Client: What is the target, and where does the binder sit?

Consultant: It is profilin, an actin-binding protein, from the fungus Ceratobasidium sp. AG-Ba. The binder is a nanobody, modelled against the helices near the two ends of the profilin chain and the loops beside them.

Client: Here are the sequences, each numbered sequentially rather than by an antibody scheme.

Target: MSWNPLAETFKTNSAINGVPCFDQIIIMDAAGNMWGASSGFTNLPDAERKAIPNLFKNPDSARAGGITINGKKYFVLQADENMIMGKKGGDGCVAMKTKGAIVVTTHVPPIQTPELVNKTEPVVQYLKEQGH

Starting nanobody: EVQLVESGGGLVQPGGSLRLSCTASGMLLSKNTSGWYRQAPGNQRELAATISSEGTTKYADSVKGRFTISRDKNTVYLQMNSLKPEDTAVYYCHLKPYILGLGSVTYWGQGTQVTVSS

Predicted structure:
Amino acid sequence: MSWNPLAETFKTNSAINGVPCFDQIIIMDAAGNMWGASSGFTNLPDAERKAIPNLFKNPDSARAGGITINGKKYFVLQADENMIMGKKGGDGCVAMKTKGAIVVTTHVPPIQTPELVNKTEPVVQYLKEQGH
Amino acid sequence: EVQLVESGGGLVQPGGSLRLSCTASGMLLSKNTSGWYRQAPGNQRELAATISSEGTTKYADSVKGRFTISRDKNTVYLQMNSLKPEDTAVYYCHLKPYILGLGSVTYWGQGTQVTVSS
């Protein structure tokens, strides 16, 4: 049974003043295998999906090469072994890693990237509480 | 992936006992609400018993005093005593993940048949 229903619920619950904070939410294991995603985003291309775990292994590569989600390439502003934050104009993305999972979220205007980070953190904590 | 694997159903005489088990993977039962619903032929699926993450139990009136729900980290149990023909149903394990905010998600097992007959 997939995590798609949970991902959709996390998106709905991300709302700020009635506007969903997450445009996309994608949950995968630490190797990049899909567990679930919000509606319309369940088919992340293999190249994008497999690249994400490697960005956490080499944050300098992430800062140099960016992060691509559903064909959109974000300039990486911050990267370390646990978090990657990217921007493309008014759009932004965050990837956060736990021991066993990776959560990727995106936003569009009027949501700002710090708000995206704040709403992504509870999802990461939930995964940790479930043993990931 | 979330998986629920049920066991313990079968045929039993009135007054007998059965113990149902449901083992979960992908999520911890102890951190979420879990339990058992049942569906008799021609009826709607109805609650039999639930147990919350805090250990609070709820039972349908029709089973109080006869059924006992319990759990450990990854398995929820339903001890069914003093079984009656009206307990005949498919019993479904369910897992309701705790979700911060509004909304709900429920995962269901495939069901296990309990038949109480002479």

What does the starting interface look like?

Consultant: All structures and outcomes here are computed, so any statement about binding is a prediction rather than a measurement. The nanobody's framework meets target M1, its CDR1 reaches target Y126, Q130 and H132, and its CDR3 runs along target P5, L6, T9 and N13. Each variant is compared with the reference, the best design so far.

Client: What happens with Y98G?

Consultant: Binder Y98, in CDR3, only grazes target Y126. The variant is less likely to bind, by the model, and has no reliable placement. With so little contact to lose, the tyrosine may matter for supporting the loop, which glycine would loosen.

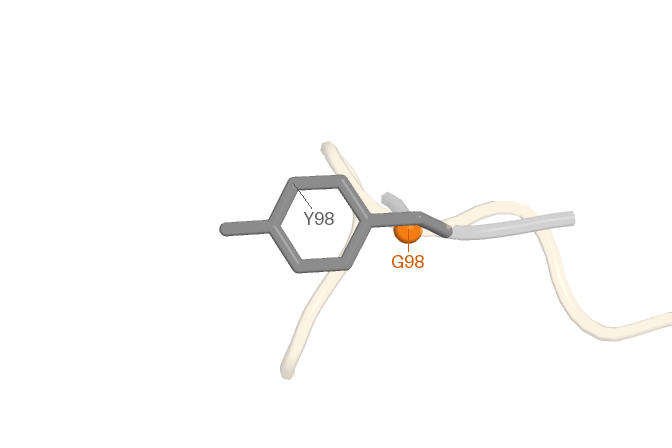
Y98G is shown with no target residue near enough to draw; close-ups use gray for the old side chain, orange for the new and blue for target residues. Each close-up shows one of several predicted models, with close polar atoms joined by dashes; the text counts only contacts that most of the models share.

Client: And G26S?

Consultant: Binder G26, in CDR1, hydrogen-bonds through its backbone to target H132. The model rates the variant less likely to bind and cannot settle on a pose. Glycine allows backbone angles that serine finds costly, and this turn may need them.

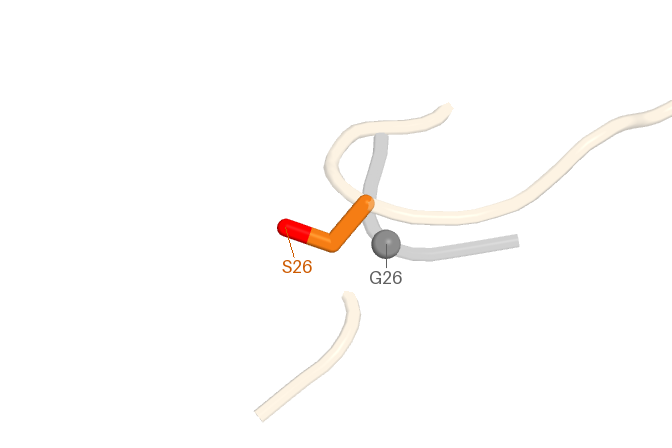
G26S is laid onto the earlier design's pose, with no target residue close enough to draw.

Client: What about T106N?

Consultant: Binder T106, in CDR3, has no lasting contact with the target. This variant is predicted to be more likely to bind and becomes the reference. The asparagine makes no lasting contact either, but binder I99 shifts from target L6 and T9 to F10 and P122. Binder N32 gains a hydrogen bond to target Y126, while binder L100 loses its backbone bond to target N13. The benefit seems indirect, perhaps from reseating CDR3.

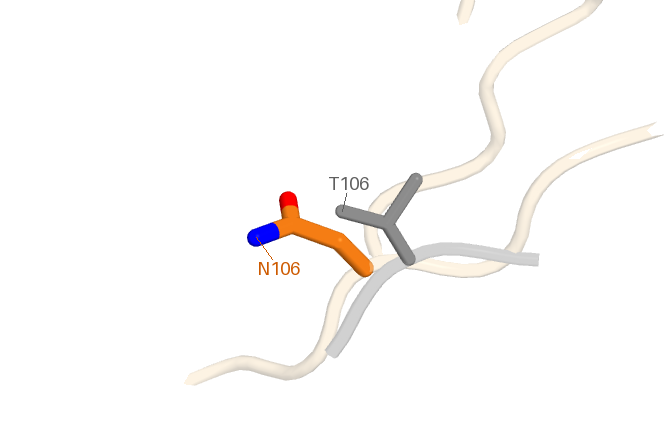
T106N is shown without target residues, as none lies close enough.

Client: How does I99V fare?

Consultant: Binder I99 now rests against target F10, P122 and Y126. Binding becomes less likely, by the model, and no dependable pose emerges. Valine is one carbon smaller and may fill that hydrophobic patch less well with the loop as it stands.

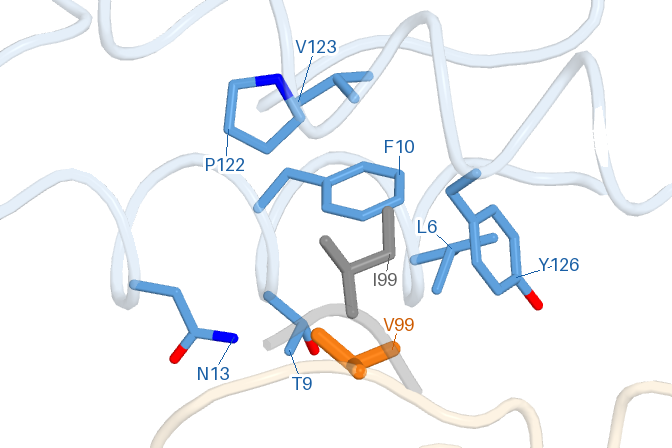
I99V is shown with target residues including F10, P122, V123 and Y126.

Client: What does Y98F+L102F+S104G do?

Consultant: All are in CDR3. Binder Y98 brushes target Y126, and binder S104 brushes target T9. Binder L102 lies against target F10 and S14, with a backbone hydrogen bond to N13. The model finds the variant far less likely to bind and cannot place it reliably. A ring at 102 might crowd the site, or glycine might slacken the loop, but the swaps cannot be judged separately.

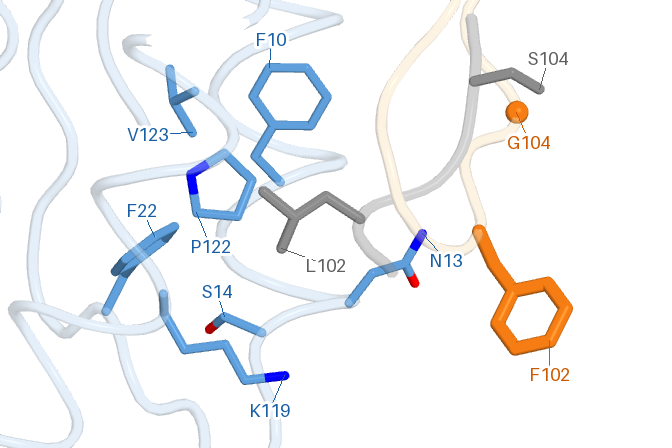
L102F and S104G are laid onto the earlier design's pose, with target residues including F10, N13, S14 and F22.

Client: And L100P?

Consultant: Binder L100, in CDR3, makes no consistent target contact in the reference. With proline, the design is more likely to bind, by the model, so it takes over as the reference, keeping T106N. P100 only skims target P122. Proline restricts the backbone, so it may hold the loop in a shape that suits the site.

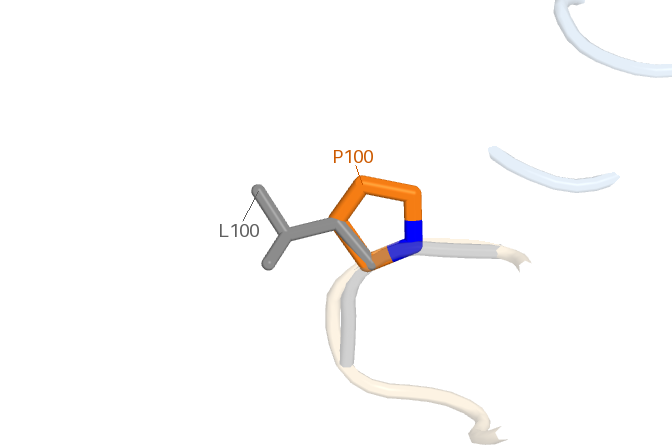
L100P is shown with no target residue within drawing distance.

Client: What about P97L?

Consultant: Binder P97, also in CDR3, sits against target L6. The prediction is that the variant is much less likely to bind, with no trustworthy pose. Leucine is hydrophobic too, so the likelier problem is its extra bulk or the loss of proline's rigid backbone.

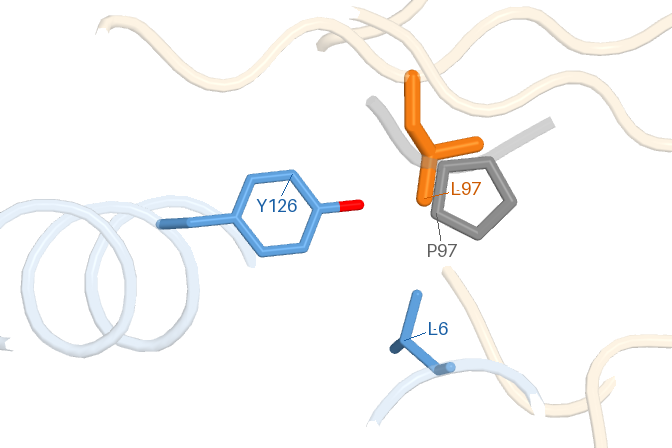
P97L is shown with target L6 and Y126.

Client: How does I99V fare on this reference?

Consultant: Binder I99 here contacts target F10, P122, V123 and Y126. This time the model makes the variant more likely to bind, and I99V joins T106N and L100P in the reference. Valine keeps F10, P122 and Y126 but no longer reaches V123. The only sequence difference from the earlier attempt is the neighbouring P100, which may position the loop so that a smaller side chain fits better. A swap's effect can depend on the residue next door.

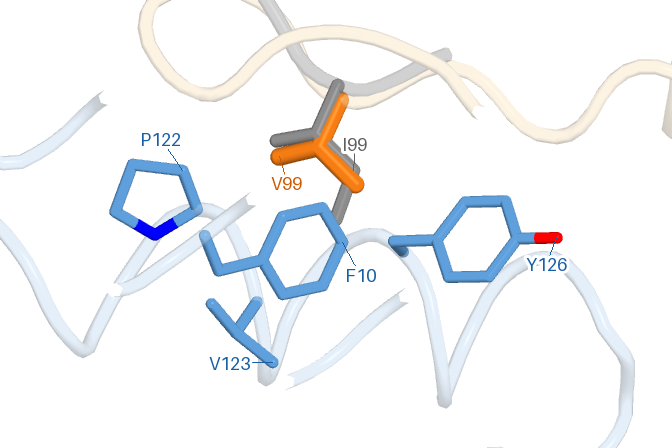
I99V is shown with target F10, P122, V123 and Y126.

Client: And Y98G on this reference?

Consultant: Binder Y98 still has just a light touch on target Y126. By the model, the variant is far less likely to bind. Glycine keeps that touch, and binder P100 comes against Y126. However, binder V99 loses target P122 and Y126, and binder N32 no longer nestles against Y126. This supports the idea that the tyrosine holds its neighbours in place.

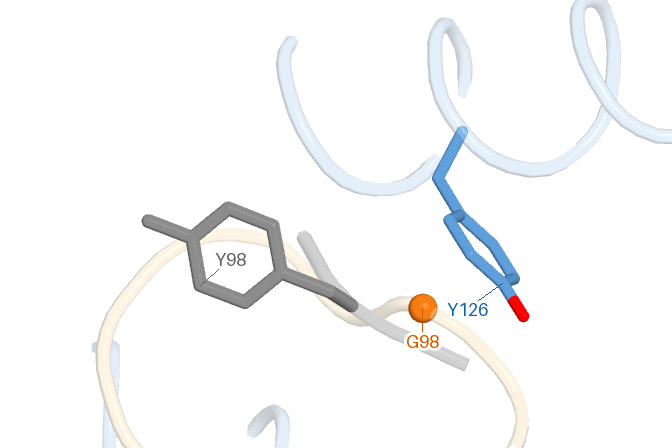
Y98G is shown with target Y126.

Client: What about P97L here?

Consultant: Binder P97 still lies against target L6. Again the model judges the variant much less likely to bind. Leucine reaches target L6 and Y126, and binder M27 gains target Y126 and Q130. Meanwhile binder V2, L28 and N32 lose their close fit with target M1, Q130 and Y126, respectively. The larger residue appears to make its contacts at the expense of others.

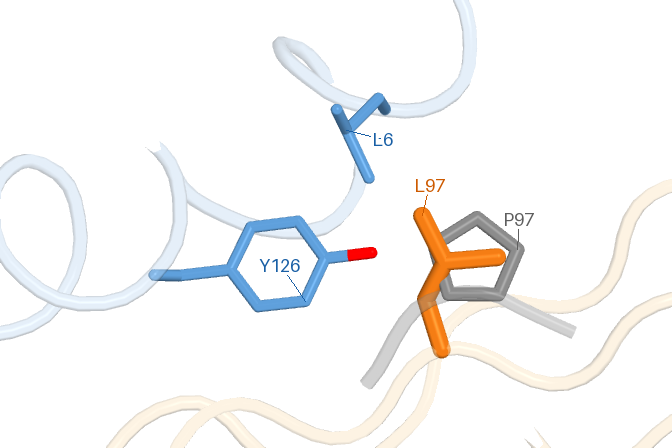
P97L is shown beside target L6 and Y126.

Client: What happens with L102M+S104E+Y107F?

Consultant: Binder L102 now contacts target F10, S14 and F22 and keeps its backbone bond to N13. Binder S104 grazes target T9. Binder Y107, at the end of CDR3, leans on target M1 and hydrogen-bonds to the backbone of S2. The variant is far less likely to bind, by the model, and its placement is uncertain. Phenylalanine lacks the hydroxyl for that bond, methionine is more flexible than leucine, and glutamate adds charge. Any of these could contribute.

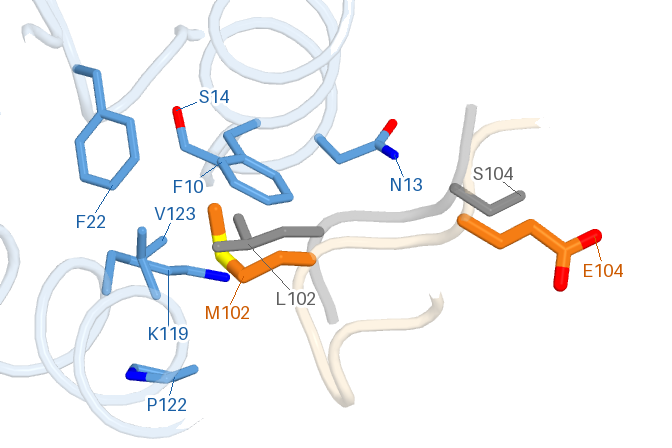
L102M and S104E are shown with target residues including F10, N13, S14 and F22.

Client: And V99I+G101S+L102V?

Consultant: Binder V99 meets target F10, P122 and Y126, and binder G101 brushes target N13. Binder L102 holds target F10, N13, S14 and F22. Predicted binding is much less likely, and no convincing pose appears. Isoleucine already ranks below valine beside P100. Serine could also strain the turn, and valine at 102 may fall short of the aromatic rings, but their shares are unknown.

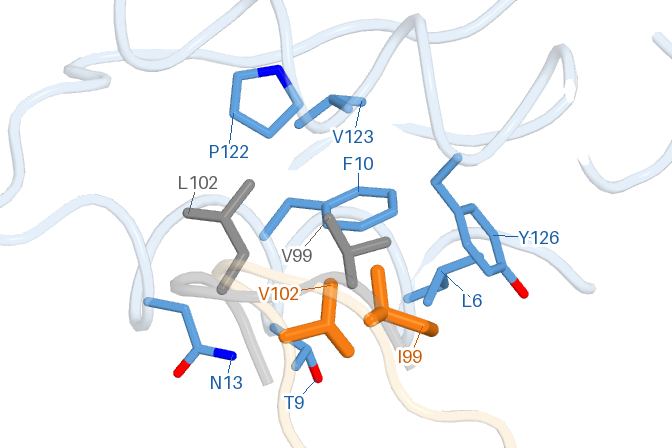
L102V and V99I are shown with target residues including F10, N13, P122 and Y126.

Client: What does E54K do?

Consultant: Binder E54, in CDR2, has no persistent target contact. The variant is about as likely to bind as the reference, by the model, so the swap is not kept. Lysine finds no partner either, which probably explains why reversing the charge matters so little.

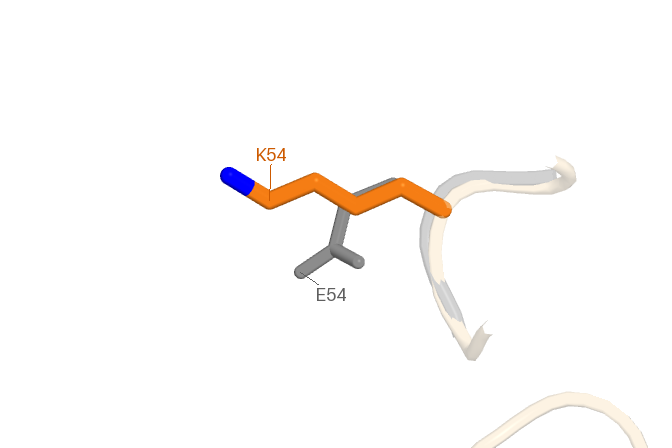
E54K is shown with no target residue near enough to appear.

Client: How about G103K?

Consultant: Binder G103, in CDR3, lightly touches target F10 and N13. The model considers the variant far less likely to bind. Lysine makes no lasting contact. Binder M27 and V99 gain target L6, and binder P100 gains a backbone bond to target N13, but binder N32 loses target Y126, hydrogen bond included, and binder E1 loses its fit against target M1. The turn may have no room for a long side chain, forcing a rearrangement.

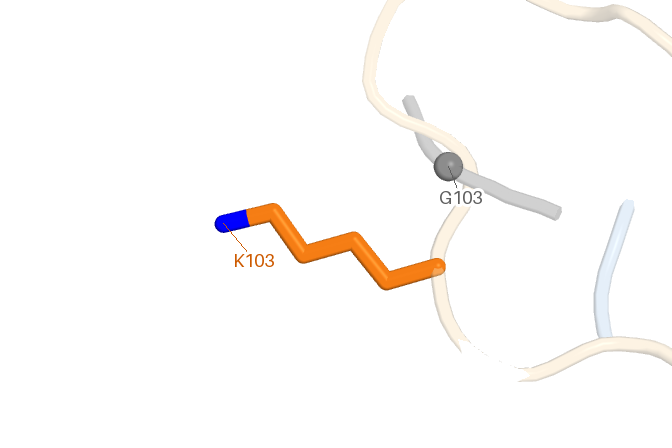
G103K is shown with the old binder laid onto the new pose and no target residue close enough to draw.

Client: And K31Y+G101L+V105W?

Consultant: Binder K31, in CDR1, makes a backbone hydrogen bond with target Q130. In CDR3, binder G101 skims target N13, and binder V105 sits against target P5, L6 and T9. This combination is much less likely to bind, by the model. Y31 only grazes target E129 and Q130. L101 reaches target N118 and K119, and W105 spreads over target L6, T9, F10 and Y126. Yet binder E1 and V2 lose contacts with target M1, including the backbone bond from V2. The added bulk may pry the framework away, though no single swap can be blamed.

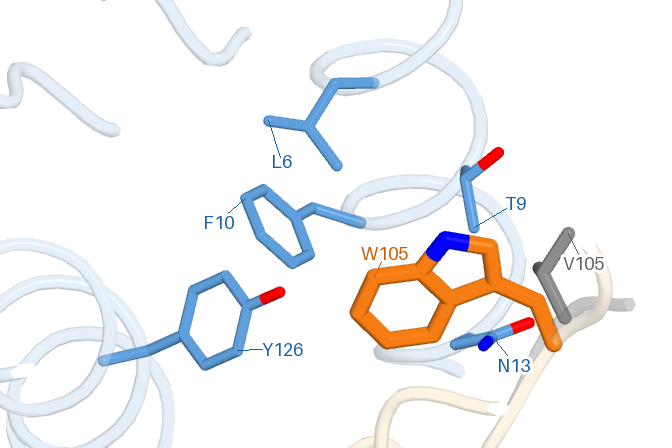
V105W is shown with the old binder laid onto the new pose, beside target L6, T9, F10, N13 and Y126.

Client: What about L29V+E54K+T57I?

Consultant: Binder L29 is in CDR1, E54 and T57 are in CDR2, and none keeps a contact with the target. The model finds this variant far more likely to bind, and it becomes the reference. The new residues also stay off the target, while binder P97 gains target Y126. That hardly explains so large a gain. E54K alone is neutral, so the other swaps or the combination may help settle the loops.

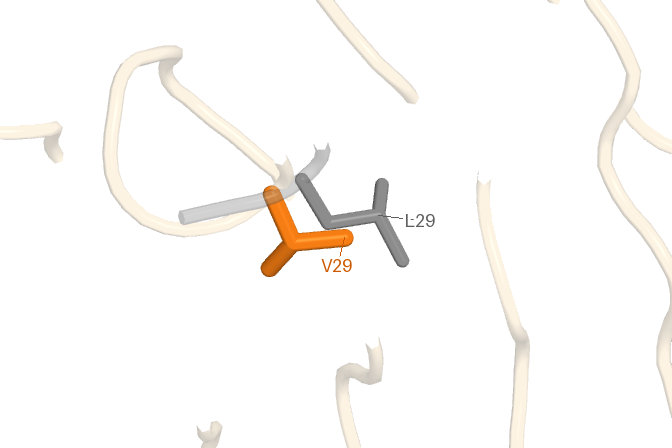
L29V is shown with no target residue close enough to include.

Client: Which design is best overall?

Consultant: That last variant, which carries L29V+E54K+T57I+I99V+L100P+T106N. By the model, it is far more likely to bind than the start, and its interface is predicted with confidence.

Final nanobody: EVQLVESGGGLVQPGGSLRLSCTASGMLVSKNTSGWYRQAPGNQRELAATISSKGTIKYADSVKGRFTISRDKNTVYLQMNSLKPEDTAVYYCHLKPYVPGLGSVNYWGQGTQVTVSS

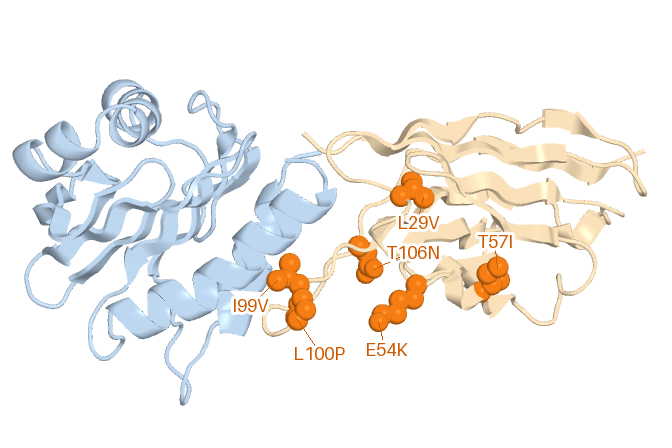
The final complex shows the target in pale blue, the binder in pale orange and side chains that differ from the start as orange spheres.

Client: So what does this target want from a binder?

Consultant: The predictions favor modestly sized hydrophobic side chains in CDR3. Binder P97 covers target L6 and Y126, and binder V99, when paired with P100, fits target F10, P122 and Y126. Binder L102 meets target F10, S14 and F22, and binder V105 covers target P5, L6 and T9, though those positions change only in combinations.

Hydrogen bonds surround this core. Binder V2 and Y107 bond to the backbone of target M1 and S2, and the backbone of binder L102 bonds to target N13. In CDR1, the backbones of G26 and L28 bond to target H132 and Q130, and polar N32 bonds to target Y126 and Q130.

The predictions also favor residues that seem to shape the loops: binder G26, Y98, P100, G103 and N106, with V29, K54 and I57 as a set. They argue against leucine at 97, glycine at 98, serine at 26, lysine at 103, and added bulk that buys new contacts at the cost of those with target M1 or Y126.